Changes to an antibody Fv against a Tetrasphaera oxidoreductase

The target was an NAD(P)-dependent oxidoreductase from Tetrasphaera, possibly just one domain of it. The site spanned loops, strands and helices, mixing arginines and acidic residues with hydrophobic side chains and exposed backbone.

Target sequence: MSQPDYPITLDVTGRRVLVVGAGPVAERRIRRLLNSAALVDVVAPTATEGIAALADSGSLRWREREFEIEDLVSPRRAWLVHAATGIAGVDDLVGNTAAAEAIWCVRAGDSAKSAAWMPAVGVGRGAADGVQVAVTGGADPPRAPA

Starting Fv: VH: QVQLVQSGAEVKKPGASVKVSCKASGYTSTSYPIHWVRQAPGQGLEYMGWIYSYSGATNYAQKFQGRVTMTRDTSISTVYMEVRRLRSDDTAVYYCATNLDILDVWGQGTLVTVSS VL: DIVMTQSPSSLSASVGDRVTITCRASQNISRWLHWYQHEPGKAPKLLIYAASILQGGVTSRFSGSGSGTDFTLTISTLQPEDFATYYCLQDWPEPLTFGGGTKVDIK

Predicted starting complex, target first:
Amino acid sequence: MSQPDYPITLDVTGRRVLVVGAGPVAERRIRRLLNSAALVDVVAPTATEGIAALADSGSLRWREREFEIEDLVSPRRAWLVHAATGIAGVDDLVGNTAAAEAIWCVRAGDSAKSAAWMPAVGVGRGAADGVQVAVTGGADPPRAPA
Amino acid sequence: QVQLVQSGAEVKKPGASVKVSCKASGYTSTSYPIHWVRQAPGQGLEYMGWIYSYSGATNYAQKFQGRVTMTRDTSISTVYMEVRRLRSDDTAVYYCATNLDILDVWGQGTLVTVSS
Amino acid sequence: DIVMTQSPSSLSASVGDRVTITCRASQNISRWLHWYQHEPGKAPKLLIYAASILQGGVTSRFSGSGSGTDFTLTISTLQPEDFATYYCLQDWPEPLTFGGGTKVDIK
């Protein structure tokens, strides 16, 4: 029943990365993706001013609407998806559909730490991000909080 | 490895319909959308639309709206593209393609000839 | 629909020539521009994606550049197998649209 972490580094250069949600957490993820030269595709009905400015400049595409499952594969398959709405029903739909399509899904909330008591949810889906590295660092038995 | 195999060439008369099949192998057909692209003789590539086998959702380029229907049969990993009310300018090679990345896997093409 | 304008529509070149093909989008499409090679009787082949990234298995004689509205495909030293028609494709908004193509013929 253990949940082994498998840290990897992804080369997302020129790959389509879908981001569902456009709040402050999403914005931080988007800026990292843009720094890695990903083609960033954002779906959200509203966005932070920072994301809107990036869209206006052509640095990313912003689809100003709610997520639909076809977004994972249209116009082409997402290499990676971030579920970052903070709305459990939407983020679950993204994650479940991504799993069905064998697309890596990163859950962007602290609910991944709270859902650490749900190991089947975290296995294989979140292995590709720095959140799992932070969880491994926090497991030190001498109990200094990390 | 994913492969797309299309049905054979067809000769049709104006006003008829044609239905071209595209069978995916090397994975289940539900995982990837199938796009359709055609090329008339002496012309460039023309995008037609896509079908997403998982949901059955379709998206058609405006030129083809109303004359083209895409369907699927997930039990045999096959999608279909039908063009109705054929005209002579529908003579083309029709390709299916999938976007494992950016339209990087293509079928062999199906020649459809519309002549009287 | 986004209009993709390719130039030239055709050109004649000799083996060993440097060939440059351009593609212009009717609006800013960032780097969502891809290049294909199409030989008669064969399926199209992806050469370059995201404006400048070489597809795996494609010879480094091909290169791409550009962002926004203006894009270029370059063949550094033309070889006999490079005589084909080349297309740009955008996938920024739907529907996807191809450029009109550039036919590269033997001089």

All structures and effects here were computed, so each verdict came from a prediction rather than an assay. Binder residues carry VH or VL, and those without a chain label belong to the target. Numbering runs sequentially along each chain. Each mutant was made from, and compared with, the best design up to that point, called the baseline.

1. VL Y49E replaced a framework tyrosine that lay against G14 and R15 and hydrogen-bonded to R15. The predicted effect on affinity was detrimental. The glutamate formed a salt bridge with R76 instead, and VH W50 gained a hydrogen bond to S74. The new charge pair apparently could not make up for losing the ring against G14 and R15.

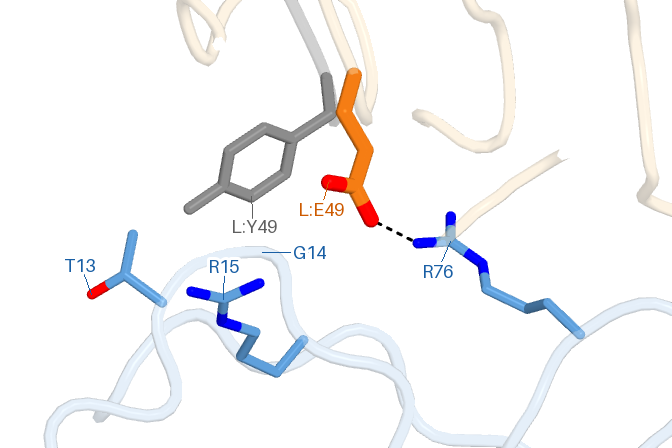
VL Y49E near target T13, G14, R15 and R76, with the old side chain gray, the new one orange and target residues blue. Only one of the repeated predictions is pictured each time, with dashes for its possible hydrogen bonds; the text counts only contacts that most of the models share.

2. VH N99D came with VL W32R. The asparagine had touched R76 and hydrogen-bonded to the V73 and P75 backbone, while the tryptophan had covered R16, L39 and D41. With both introduced, predicted binding improved, and this mutant became the baseline. The aspartate lay against R76 and R77 and bonded to the R77 backbone. The arginine kept the L39 contact, bonded to the V40 backbone and formed a salt bridge with D41. Each change put a charge near its opposite, so either could have helped.

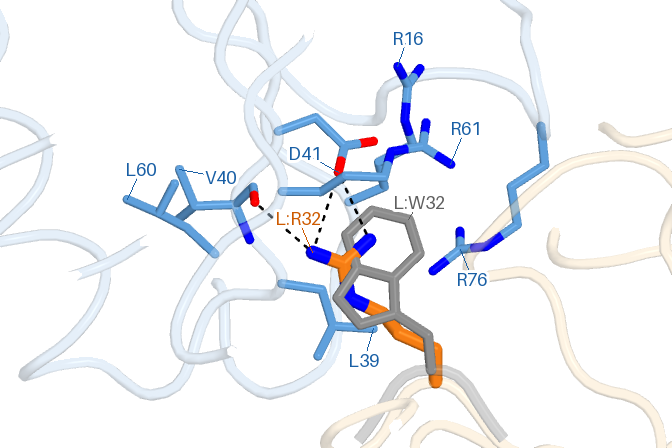
VL W32R with target R16, L39, V40 and D41.

3. VH W50Y and VH Y54K changed a tryptophan resting on E70 and a tyrosine resting on I69, A100 and E101. The modelled grip neither tightened nor loosened, and the baseline stayed. VH Y50 hydrogen-bonded to S74, VH K54 only grazed A100 and E101, and VL E94 gained salt bridges with R61 and R63. Gains and losses may have cancelled.

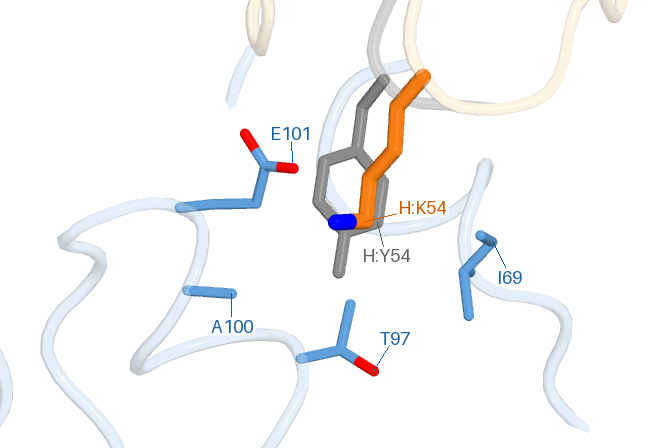
VH Y54K beside target I69, T97, A100 and E101.

4. VH A57H enlarged a residue touching E70, while VL R32W reverted the arginine that engaged L39, V40 and D41. The computed consequence was worse binding. The histidine still touched E70, and the tryptophan again covered R16, L39 and D41, without the salt bridge or backbone hydrogen bond. Losing those bonds was a plausible cause, though the histidine may have contributed.

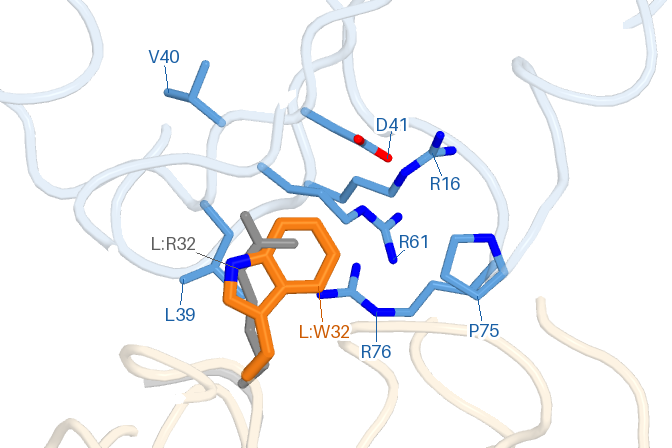
VL R32W among target R16, L39, V40 and D41.

5. VH Y52N was paired with VL Y49I. VH Y52 had contacted E70, V73 and E101, with a hydrogen bond to E101, and VL Y49 had contacted G14 and R15. The expected effect on affinity was strongly detrimental. The asparagine hardly reached the target, the isoleucine kept only G14, and nearby VH Y54 lost its hold on I69, A100 and E101. Reduced aromatic packing probably mattered, but the blame could not be divided.

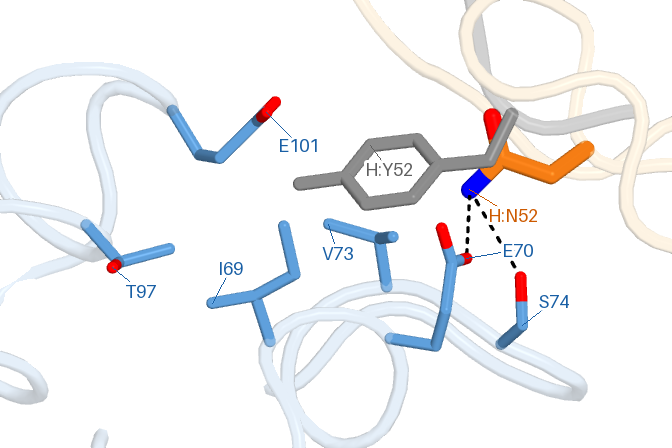
VH Y52N facing target E70, V73, S74 and E101.

6. VH Y32H and VH Y54L replaced a tyrosine hydrogen-bonded to R77 and the one lying on I69, A100 and E101. When they entered the baseline, predicted binding held steady, and neither was kept. The histidine touched R77 without the bond, and the leucine merely brushed I69, T97 and E101. VH Y52 picked up I69, perhaps compensating.

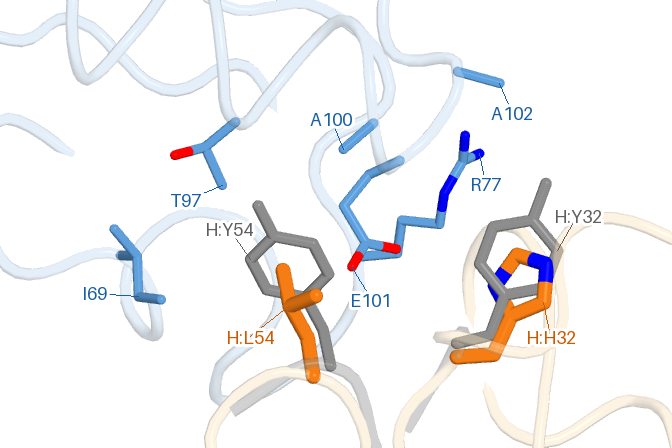
VH Y54L and VH Y32H with target I69, R77, A100 and E101.

7. VH D101E lengthened the acid paired with R15, and VL R32N shortened the side chain reaching L39, V40 and D41. The predicted grip loosened sharply. The glutamate preserved the R15 salt bridge, whereas the asparagine retained only a faint contact with L39. That suggested the lost V40 and D41 bonds were costly, although the longer acid might also have fitted poorly.

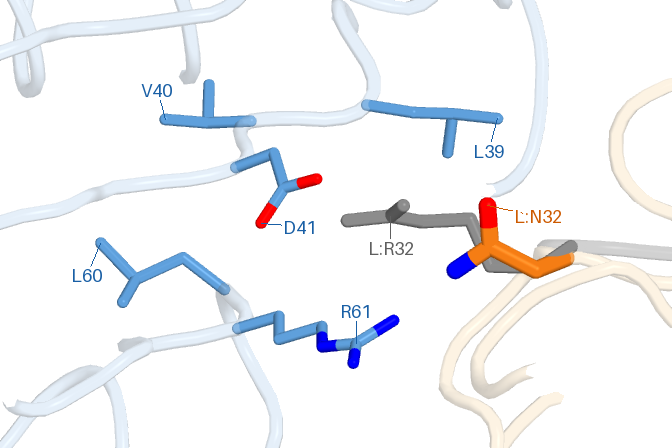
VL R32N near target L39, V40 and D41.

8. VL R32T and VL Y49H changed the same arginine and the tyrosine over G14 and R15. As a result, modelled binding worsened. The threonine touched only L39 and the histidine only G14. Both were probably too short to reach their predecessors' other partners, and threonine offered no charge for D41.

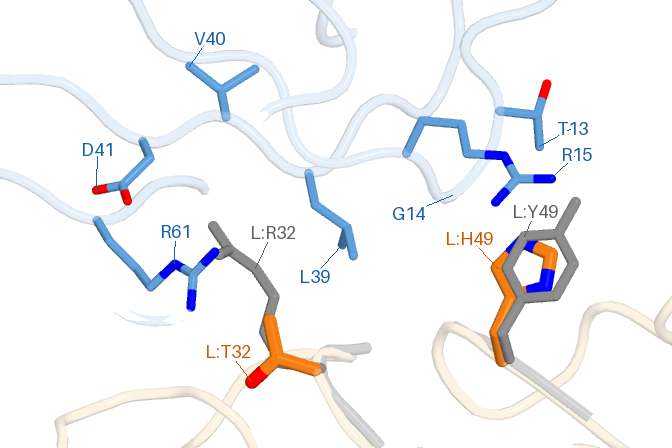
VL R32T and VL Y49H with target G14, R15, L39 and D41.

9. VH I102L altered a CDR-H3 residue lying against R76. No effect on affinity was predicted, and the isoleucine stayed. Leucine made the same contact, which suggested that this spot accepted either branching pattern in a hydrophobic side chain of that size.

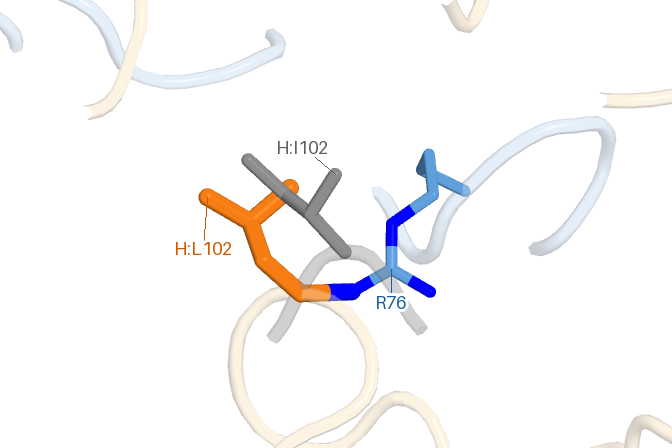
VH I102L against target R76.

10. VH Y52R came with VL R31Q. The tyrosine had engaged E70, V73 and E101, while the arginine had touched L39 and hydrogen-bonded to the A37 and A38 backbone. With these changes in place, predicted binding declined steeply. The mutant could not be placed reliably on the target, so there were no trustworthy contacts to explain the drop or assign it to either change.

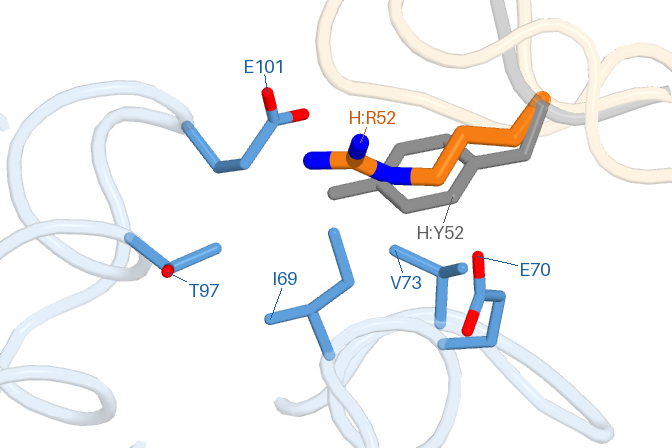
VH Y52R, overlaid on the baseline's pose, near target E70, V73 and E101.

11. VH S31E replaced a serine that only skimmed E101. The computed grip was neither tighter nor looser, so the serine stayed. The glutamate made just marginal contact with A100 and E101, probably too little for its extra length or negative charge to matter.

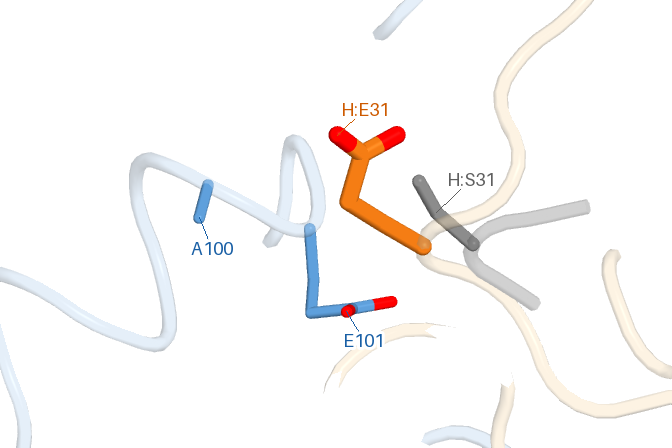
VH S31E beside target A100 and E101.

12. VH P33R and VL Y49F changed a proline sitting on V73 and the tyrosine over G14 and R15. The predicted consequence was much worse binding. Phenylalanine kept the tyrosine's contacts, and arginine added hydrogen bonds to the V73 and P75 backbone. However, VH Y54 lost contact with E101, VH D99 with R76, and VL L96 with P75. The bulky arginine may have disturbed the surrounding fit, though it was not tested alone.

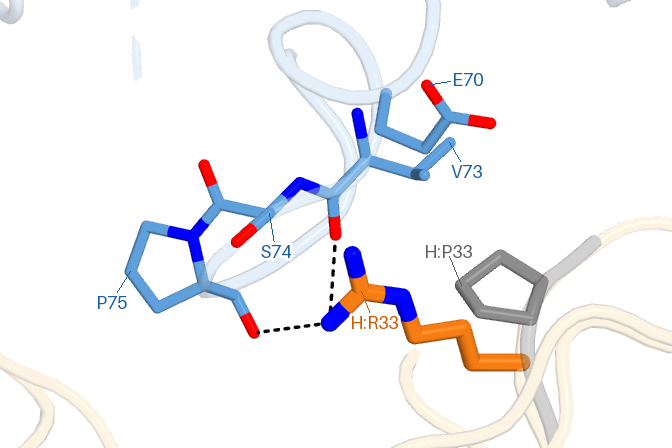
VH P33R with target E70, V73, S74 and P75.

13. VH S55I removed a hydroxyl that hydrogen-bonded to E70. The expected effect on affinity was neutral, and the change was not kept. Isoleucine leaned on I69 and E70, apparently trading a polar bond for packing of similar worth.

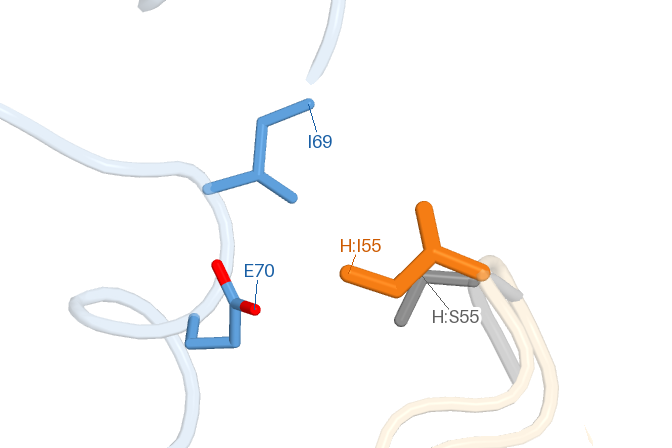
VH S55I near target I69 and E70, with the old binder overlaid on the new pose.

14. VL P93S replaced a CDR-L3 proline in glancing contact with R61. Once it was introduced, modelled binding improved, and this mutant became the baseline. The serine only grazed R61 and P75, so contacts did not explain the gain. Freeing the backbone from proline's ring may have let neighbouring VL W92 and VL E94 settle better.

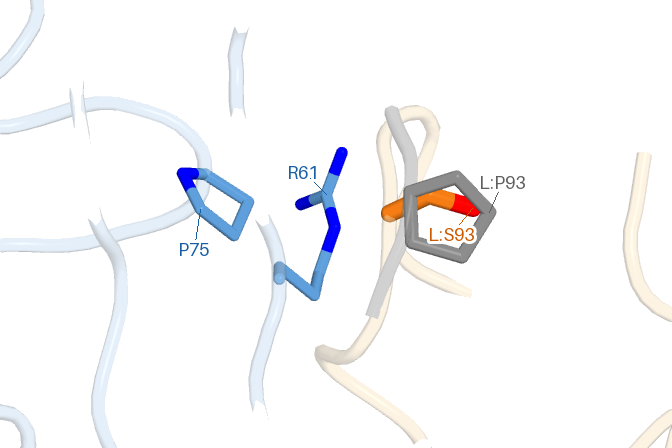
VL P93S near target R61 and P75.

15. VH P33A and VL S30N changed the proline on V73 and a serine that by then scarcely reached G58. The predicted grip tightened, and both were carried forward. Alanine kept the V73 contact, and asparagine hydrogen-bonded to the G58 backbone. VH S31 also gained contact with E101 and VH W50 with E70, while VH Y54 lost T97. The asparagine's longer reach, a better seated VH, or both could have been responsible.

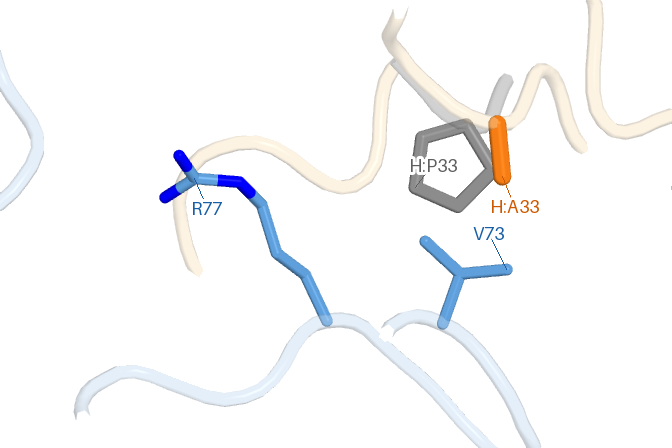
VH P33A with target V73 and R77.

16. VH S31N replaced a serine that now touched E101 and hydrogen-bonded to the A100 backbone. The computed result was that binding held, and the baseline stayed. Asparagine preserved both interactions and added some packing on A100, apparently worth little at this edge of the site.

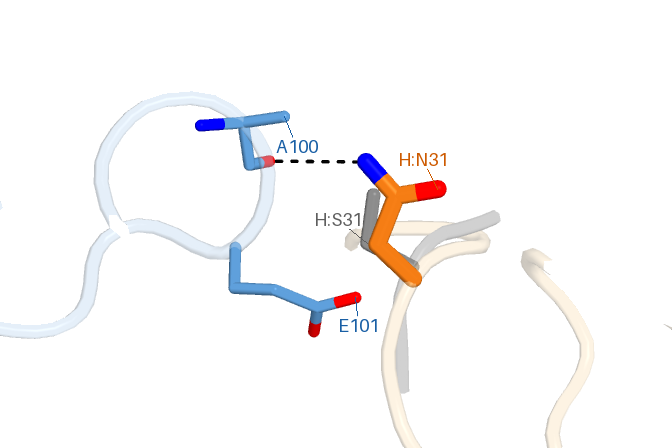
VH S31N beside target A100 and E101.

17. VH D99E lengthened the acid bonded to the R77 backbone, and VL R32Y replaced the arginine on L39, V40 and D41. The predicted effect on affinity was detrimental. The glutamate kept its backbone bond and also touched R76. The tyrosine retained the L39 contact and V40 bond but met D41 with a neutral hydrogen bond. Losing the salt bridge was a plausible cause, although the longer acid, or VL E94 no longer resting on S74, could have contributed.

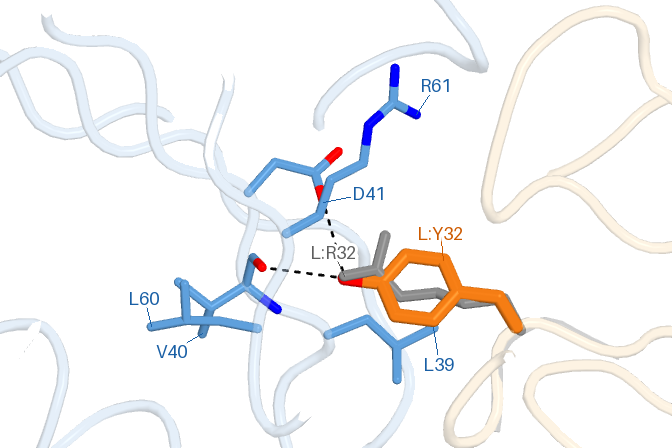
VL R32Y facing target L39, V40 and D41.

The best design overall was mutant 15, which carried VH P33A and N99D with VL S30N, W32R and P93S. It was predicted to bind far better than the starting Fv, and its interface was modelled with confidence.

Final Fv: VH: QVQLVQSGAEVKKPGASVKVSCKASGYTSTSYAIHWVRQAPGQGLEYMGWIYSYSGATNYAQKFQGRVTMTRDTSISTVYMEVRRLRSDDTAVYYCATDLDILDVWGQGTLVTVSS VL: DIVMTQSPSSLSASVGDRVTITCRASQNINRRLHWYQHEPGKAPKLLIYAASILQGGVTSRFSGSGSGTDFTLTISTLQPEDFATYYCLQDWSEPLTFGGGTKVDIK

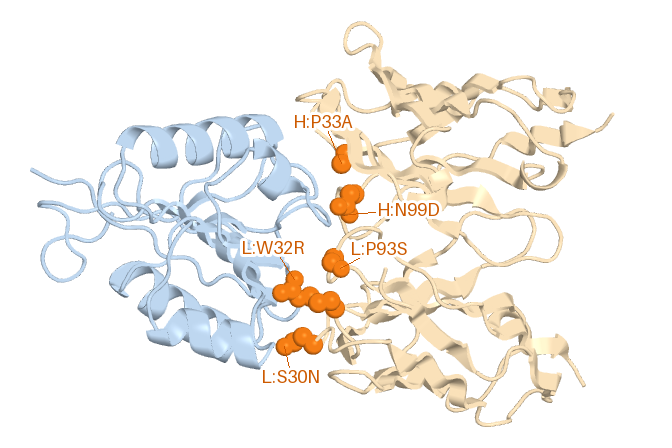
The whole final complex, with the target pale blue, the binder pale orange and side chains that differ from the start as orange spheres.

Taken together, the predictions favored a binder that matched the target's charges patch by patch. At VL 32 that meant arginine, long enough to cross L39, bond to the V40 backbone and pair with D41. Every mutant replacing it fared worse, though each also carried a second change. The target's R15, R76 and R77 were met by aspartates at VH 101, VL 91 and VH 99, respectively. Tyrosine was favored at VL 49, over G14 and R15, and apparently at VH 52, across E70, V73 and E101. Serine beat proline at VL 93 on its own, while a small alanine at VH 33 and a hydrogen-bonding asparagine at VL 30 were favored as a pair.

The predictions tolerated the substitutions tried at VH 31, 32, 50, 54, 55 and 102. They argued against glutamate at VL 49 and, less cleanly because the changes came in pairs, against an uncharged residue at VL 32, loss of the ring at VH 52 and arginine at VH 33. A new salt bridge or hydrogen bond did not ensure better predicted binding when existing packing was lost along the way.